# Nanobody substitutions against a bacterial SpoU-type methyltransferase

The target was a bacterial protein containing a SpoU-type tRNA/rRNA methyltransferase domain, and the sequence used may cover only that domain.

Target sequence: MKKYVILHNIRSRHNVGAIFRTCDGAGVSKIFLTGYTPAPIDRFGRVVGEIKKTSLGASEMVEWEQTDDARSIIRLLQDKGAIVVAVEQAPNSISLYDFDEPKNIAYVFGNEITGVESEVLAECDGIIEIPMAGQKESLNVSSTVAIVLFQKPA

Starting nanobody (VHH): EVQLLESGGGLVQPGGSLRLSCAASGFTINNYNMSWVRQAPGKGPEWVSGILRGVDNAYYAASVKGRFTISRDNSKNTLYLQMNSLRAEDTAVYYCARLKNLFLSGIGEPRGQGTLVTVSS

This is the structural model for those sequences.
Amino acid sequence: MKKYVILHNIRSRHNVGAIFRTCDGAGVSKIFLTGYTPAPIDRFGRVVGEIKKTSLGASEMVEWEQTDDARSIIRLLQDKGAIVVAVEQAPNSISLYDFDEPKNIAYVFGNEITGVESEVLAECDGIIEIPMAGQKESLNVSSTVAIVLFQKPA
Amino acid sequence: EVQLLESGGGLVQPGGSLRLSCAASGFTINNYNMSWVRQAPGKGPEWVSGILRGVDNAYYAASVKGRFTISRDNSKNTLYLQMNSLRAEDTAVYYCARLKNLFLSGIGEPRGQGTLVTVSS
Repeated sequence: MKKYVILHNIRSRHNVGAIFRTCDGAGVSKIFLTGYTPAPIDRFGRVVGEIKKTSLGASEMVEWEQTDDARSIIRLLQDKGAIVVAVEQAPNSISLYDFDEPKNIAYVFGNEITGVESEVLAECDGIIEIPMAGQKESLNVSSTVAIVLFQKPA
Repeated sequence: EVQLLESGGGLVQPGGSLRLSCAASGFTINNYNMSWVRQAPGKGPEWVSGILRGVDNAYYAASVKGRFTISRDNSKNTLYLQMNSLRAEDTAVYYCARLKNLFLSGIGEPRGQGTLVTVSS
């Protein structure tokens, strides 16, 4: 079983740090930071302290790569045999609770406010959602990542 | 030339069973996400079921889950839909389709001419 995470256009360094910690705990093989998602190392080679702090050092434990183009990473992972699904509320999504997780999987998580844009969604193999019972339309992205990655015991 | 040919439709009583086939040519079905979509008279298309490329993971609309089974035979390059416990509401033309995203209806996806399933007493 190999798991990959694509963080596309995440704004918050706090969320990125929390997600790194969650990905380390879930045994994620690699994190791809796409679009404007902040990386643990800035363009000058300096450690981004907020990400290191909120990840409790997991930003140094989990392999990651930064690139502008989410669609290219999706295609690359697909060519290597991964199924790539976006996590998004959409009319054509499948509930996480009906999702039978493939052995080689990549999950795409998007912007805290705007989600994942249609061009990126169209590149994915599918879309899954966490059903909401209350009035809120979505969860904090770091919580969403945790629920998805721990859908089954390690 | 990419082609999809659906067959196996017909008239069946409520509670009955039917198996649809979709013979593909011009491409290898195992390399693509494949789906069944149906269109009842006077209604828009409804996604029914899909199967992921390269693996046997399959997914179903809530309206058919537990009654329908999608499958693929790579040696025959053919997609199937086994339909059990059929209801009048299942009456539709059934199409198989090749999709980039299993759940997004996409422009340019090939689909066949369809096969009519009629569930009536």

The site on the target included hydrophobic residues (I83, I94, F99, P102), the loop around N92, the stretch from L121 to I127, and the acidic D98, D100, E123 and D125. Numbering is sequential along each chain and follows no antibody scheme.

All structures and binding effects here were computed, and however plausible, none was measured. Each design was built on the best one so far, called the parent, and compared with it.

## L102K

Replacing L102 in the binder's CDR3 with lysine lowered predicted affinity. The leucine's backbone had hydrogen-bonded to the backbone of target D125, whereas lysine only grazed C124 and D125. Binder K100 also lost its contacts with target Q78 and E123. A positive charge looked suited to this acidic area, but it apparently disturbed how the loop sat.

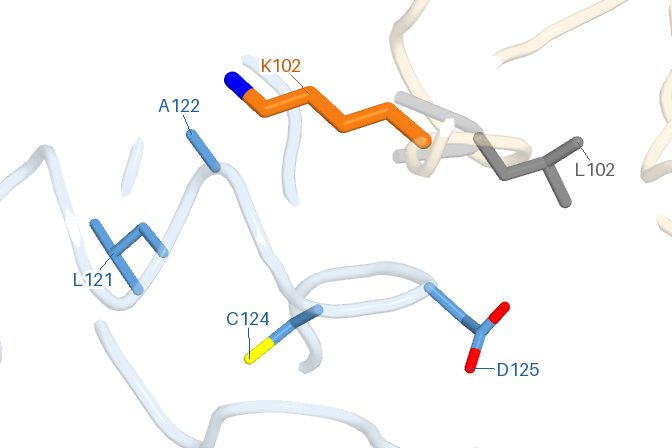
L102K near target L121, A122, C124 and D125, with the old side chain gray, the new one orange and target residues blue. Each close-up shows one of several predicted models, with close polar atoms joined by dashes; the text counts only contacts that most of the models share.

## R53N, K100Y and F103N

Predicted affinity fell sharply with R53N in CDR2 plus K100Y and F103N in CDR3. In the parent, R53 and K100 formed salt bridges to target D125 and E123, respectively, while F103 lay against target N92, I94 and G126. The variant could not be placed reliably on the target. Losing both charge pairing and aromatic surface is a plausible cause, though the effects could not be separated.

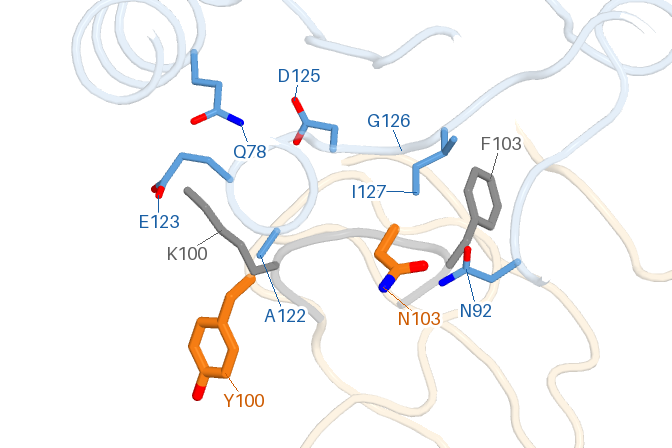
K100Y and F103N overlaid on the parent's pose, with target Q78, N92, E123, D125 and G126.

## K100L

With K100L alone in CDR3, predicted affinity decreased. Lysine had donated a hydrogen bond to target Q78 and paired with E123. Leucine can do neither, and it made only marginal contact with target A122, C124 and D125. This suggests that the lysine's charged tip mattered.

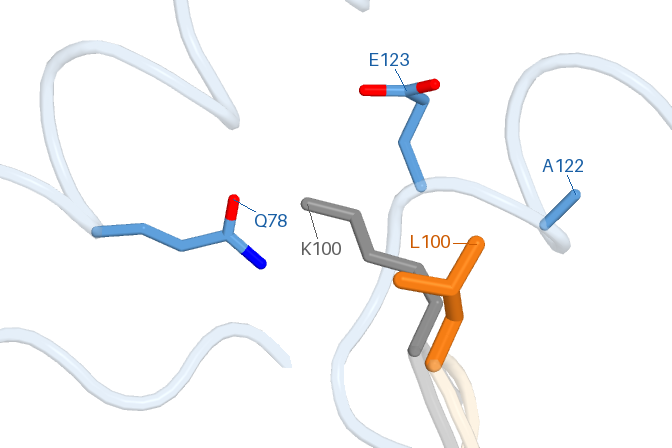
K100L beside target Q78, A122 and E123.

## N101W and L102R

The CDR3 pair N101W and L102R gave much lower predicted affinity. N101 had hydrogen-bonded to the target backbone at L121 and C124 and fitted against C124 through G126. Tryptophan just rested on target A122, and R102 lost the backbone bond to target D125. Together, the larger side chains probably kept the loop from following the target's main chain.

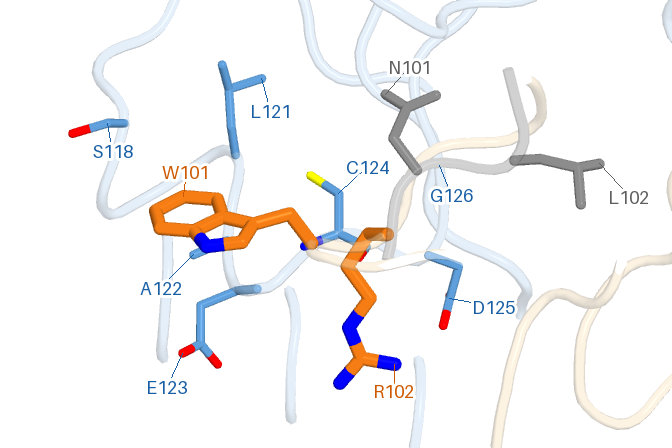
N101W and L102R near target L121 through G126, with the parent overlaid on the new pose.

## Y59R

Predicted affinity fell steeply when Y59 in CDR2 became arginine. Tyrosine had covered target I94 and F99 and hydrogen-bonded to the backbone of D100. Arginine kept contact with I94 but bonded to target N92 instead, and the nanobody shifted. The new polar contacts apparently could not make up for leaving the hydrophobic F99 surface and the original pose.

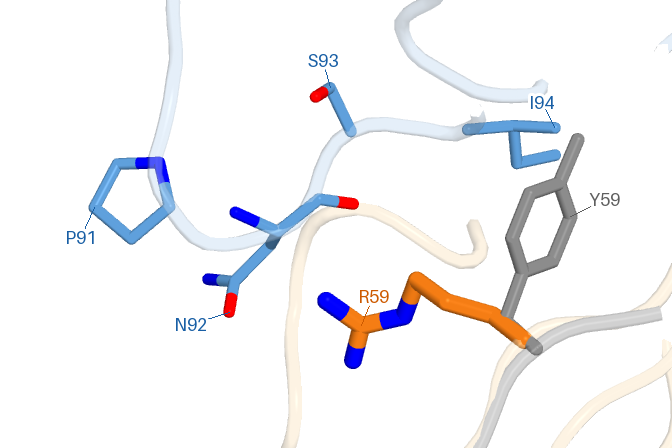
Y59R with target P91, N92, S93 and I94, the parent superimposed on the new pose.

## N101Q

The conservative CDR3 substitution N101Q increased predicted affinity, and this design became the parent. Glutamine, longer by one methylene, kept the hydrogen bond to the backbone of target L121 and the contact with D125. It gave up the bond to target C124, and binder K100 lost its salt bridge to target E123. The contacts do not explain the gain.

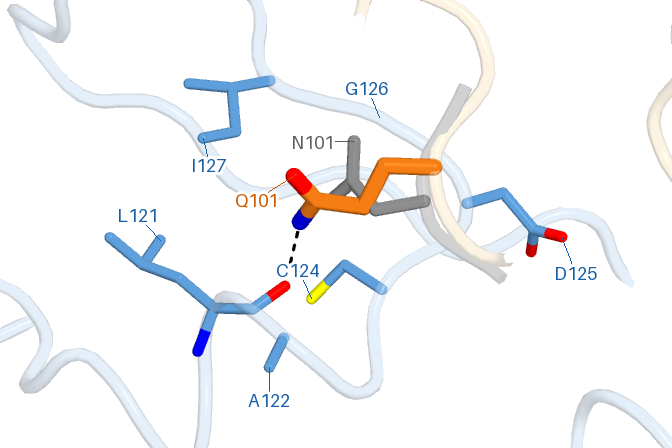
N101Q among target L121, A122 and C124 through I127.

## F103Q

On the Q101 parent, F103Q in CDR3 lowered predicted affinity. Phenylalanine had contacted target I94 and G126, while glutamine lay against N92 and I127 without forming a hydrogen bond. In this background, the substitution seems to have surrendered hydrophobic contact without finding a partner for the amide.

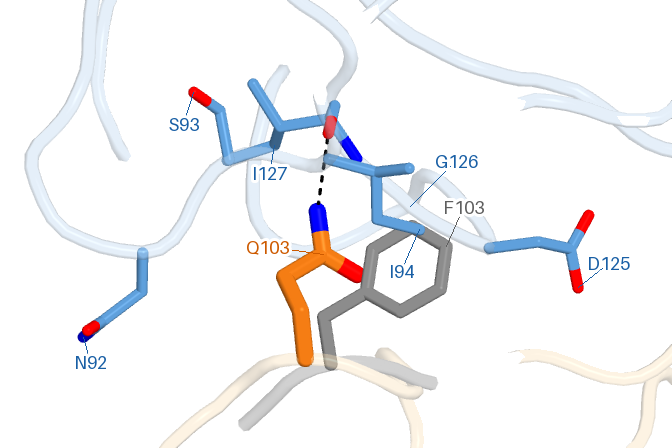
F103Q between target N92 through I94 and D125 through I127.

## K100N, Q101W and F103A

Combining K100N, Q101W and F103A in CDR3 caused a large decrease in predicted affinity. N100 no longer reached target E123, W101 traded the hydrogen bond to target L121 for contact with A122, and A103 had no consistent partner. Any of these could have contributed. As before, tryptophan at 101 failed to reproduce an amide's bonding to the target backbone.

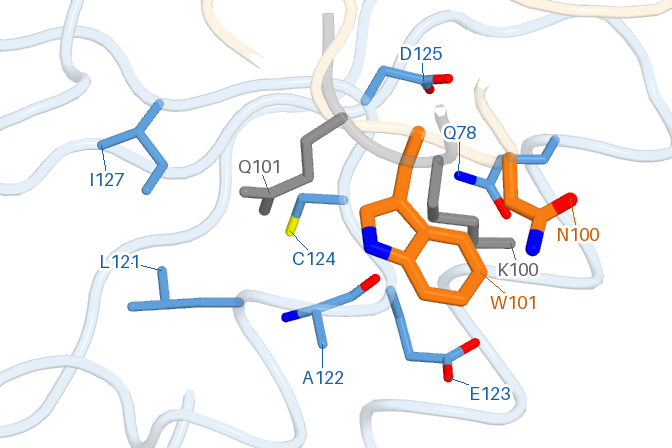
Q101W and K100N near target Q78 and L121 through D125.

## L52K

Predicted affinity was far lower with L52K in CDR2. Leucine had sat against target I83, but lysine found no lasting contact and the nanobody moved. Binder N33 lost its hydrogen bond to target D125, and binder R53 came away from target Q78. A new salt bridge from framework K65 to target D100 did not compensate. The likely problem was placing a charge against a nonpolar surface.

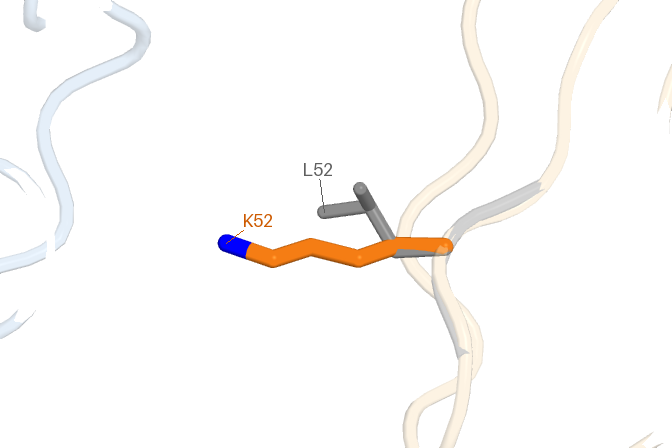
L52K with the parent overlaid on the new pose and no target residue near enough to draw.

## Q101N, F103Q and I107E

Predicted affinity rose with Q101N, F103Q and I107E in CDR3, and all three were carried forward. The restored N101 again bonded to the target backbone at L121 and C124. This time Q103 hydrogen-bonded to the backbone of target I127 and, through its own backbone, to N92. Binder K100 also regained its salt bridge to target E123.

Neither isoleucine nor glutamate at 107 touched the target consistently, so any effect there was presumably indirect. F103Q had been unfavorable alone, which suggests that its value depended on the rest of the loop, but this design could not assign the credit.

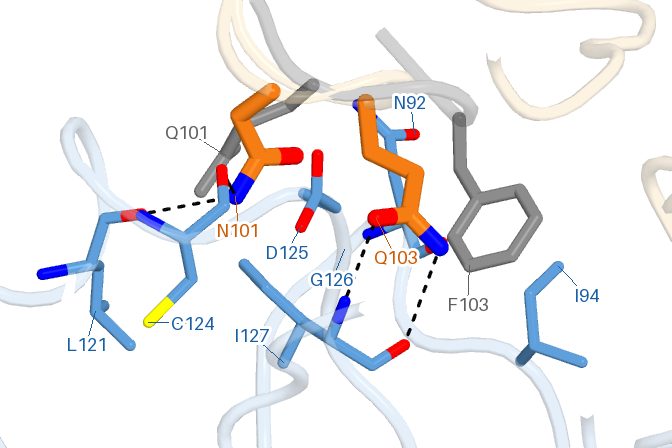
Q101N and F103Q with target N92, I94, L121 and C124 through I127.

## L52F and Y59L

The CDR2 substitutions L52F and Y59L gave higher predicted affinity and became part of the parent. Where L52 had reached only target I83, phenylalanine also met F99, P102 and D125. L59 retained the tyrosine's contacts with target I94 and F99, though not its hydrogen bond to D100. Binder V55 also settled against target I83. Fuller coverage of the hydrophobic patch is a reasonable explanation, although neither substitution was tested alone.

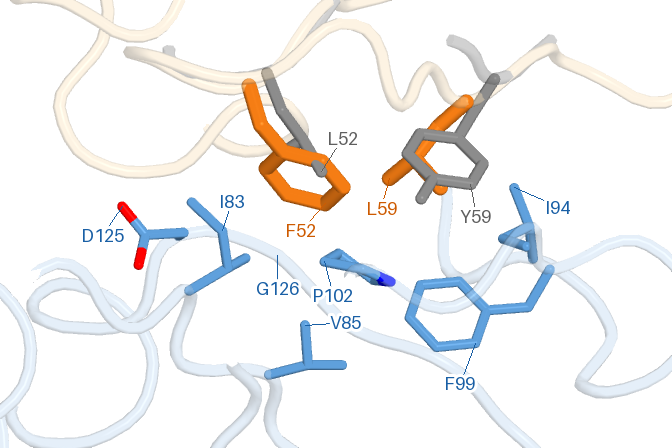
L52F and Y59L beside target I83, V85, I94, F99, P102 and D125.

## R53Y, A58Y and Q103V

With R53Y and A58Y in CDR2 and Q103V in CDR3, predicted affinity decreased greatly. Y53 preserved the hydrogen bonds to the target backbone at Q78 and A82 but could not replace arginine's salt bridge to D125. Y58 gained a bond from its backbone to target D100, which alanine had only brushed. V103 contacted target N92, I94 and I127 but lacked glutamine's hydrogen bonds. The polar losses at 53 and 103 probably outweighed the additions.

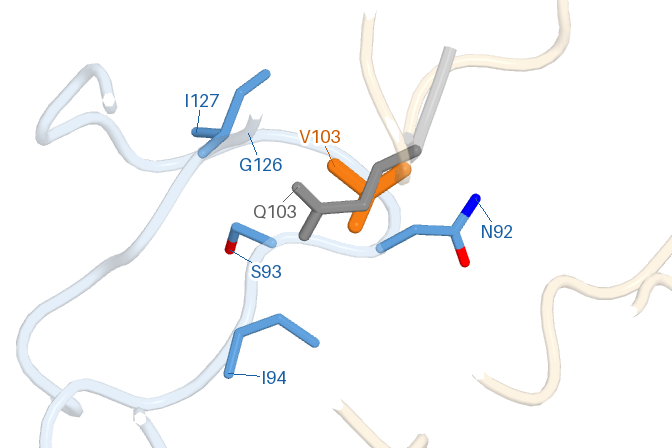
Q103V with target N92, S93, I94, G126 and I127.

## F52I and Q103V

Pairing F52I in CDR2 with Q103V in CDR3 left predicted affinity much lower. Isoleucine reached only target I83, giving up the ring's contacts with F99, P102 and D125. Valine again made no hydrogen bonds to target N92 or I127. Both new residues are hydrophobic, so that property alone seemed insufficient, though their shares of the loss remained unknown.

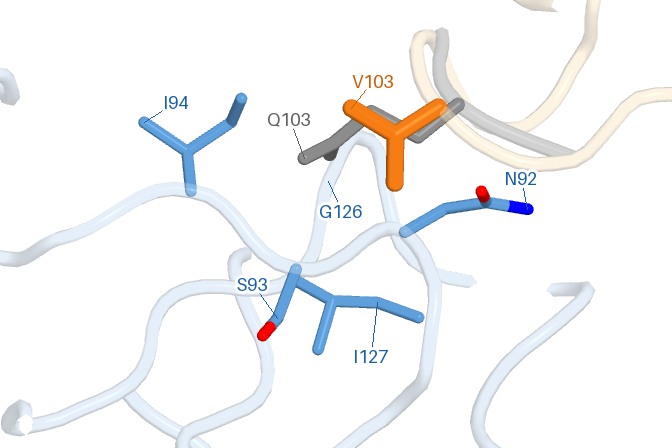
Q103V in this design, near target N92 through I94, G126 and I127.

## N33K

Predicted affinity fell when N33 in CDR1 became lysine. A salt bridge to target D125 replaced asparagine's hydrogen bond to the same residue. Meanwhile, binder K100 lost its bond to target Q78, and binder N101 lost packing against target C124. D125 was already paired with binder R53 in the parent, so another long cation may have added little while unsettling its neighbors.

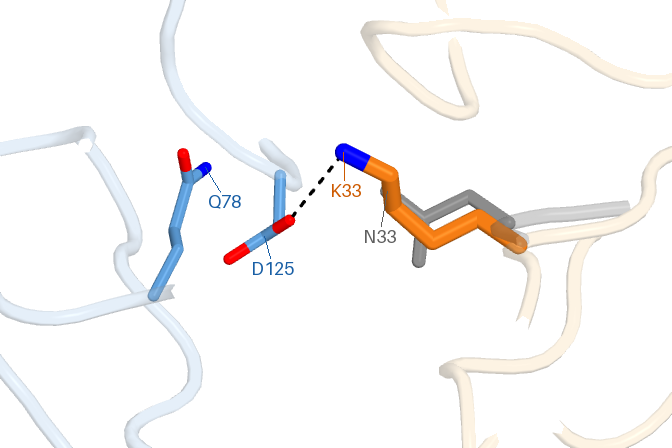
N33K beside target Q78 and D125.

## F52D and R53Y

A large fall in predicted affinity followed F52D and R53Y in CDR2. No dependable binding pose emerged, so only the parent's contacts offer clues. The pair removed the ring covering target I83, F99 and P102 along with the charge paired with D125. Aspartate would also have brought a negative charge close to that acidic residue and the hydrophobic patch.

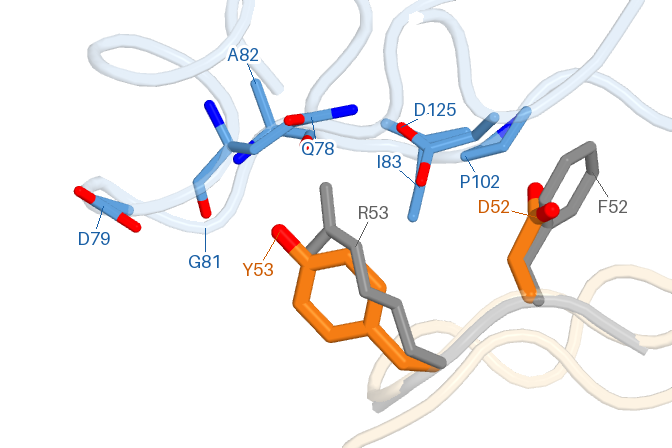
R53Y and F52D overlaid on the parent's pose, near target Q78, A82, I83, P102 and D125.

## Q103F

Returning Q103 in CDR3 to phenylalanine decreased predicted affinity. The ring lay against target N92, I94, G126 and I127, but the hydrogen bonds to N92 and I127 disappeared. This single substitution showed that glutamine was preferred in this parent, the reverse of the result in the Q101 background. A reading that fits both is that glutamine paid off only when the loop let it form hydrogen bonds.

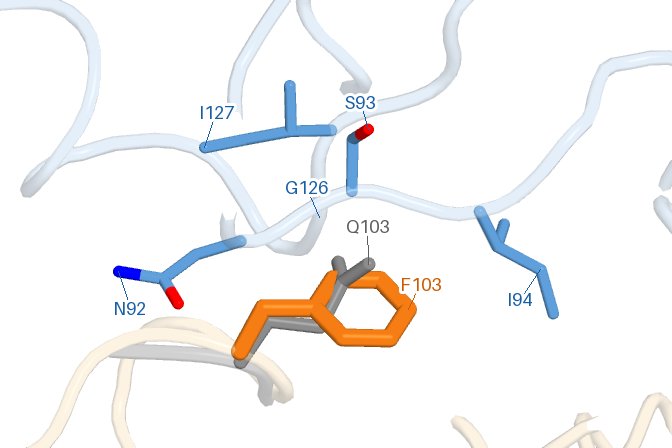
Q103F among target N92, S93, I94, G126 and I127.

## The best design and what the target favored

The best design was the one produced by L52F and Y59L. It differed from the start by L52F, Y59L, F103Q and I107E, had much higher predicted affinity, and was modelled with a confident interface.

Final sequence: EVQLLESGGGLVQPGGSLRLSCAASGFTINNYNMSWVRQAPGKGPEWVSGIFRGVDNALYAASVKGRFTISRDNSKNTLYLQMNSLRAEDTAVYYCARLKNLQLSGEGEPRGQGTLVTVSS

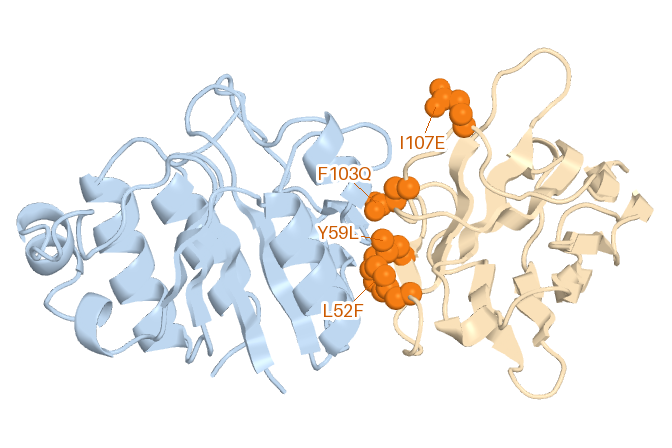
The final complex, with the target pale blue, the binder pale orange and side chains that differ from the start as orange spheres.

In CDR2, the predictions favored nonpolar cover for target I83, I94, F99 and P102, best supplied by binder F52 together with L59. Around that patch, they favored keeping binder R53 and K100 paired with target D125 and E123, and a neutral N33 hydrogen-bonded to D125.

In CDR3, they favored hydrogen bonds to the target's main chain. That meant an amide at 101, leucine at 102 with its backbone bonded to target D125, and glutamine at 103 where it could bond to target N92 and I127. Otherwise, phenylalanine did better at 103.

The predictions argued against charge at binder positions 52 and 59, and against lysine at 33 or 102 despite the acidic surroundings. Tryptophan at 101 and small side chains at 103 also looked unfavorable, although they appeared only alongside other substitutions.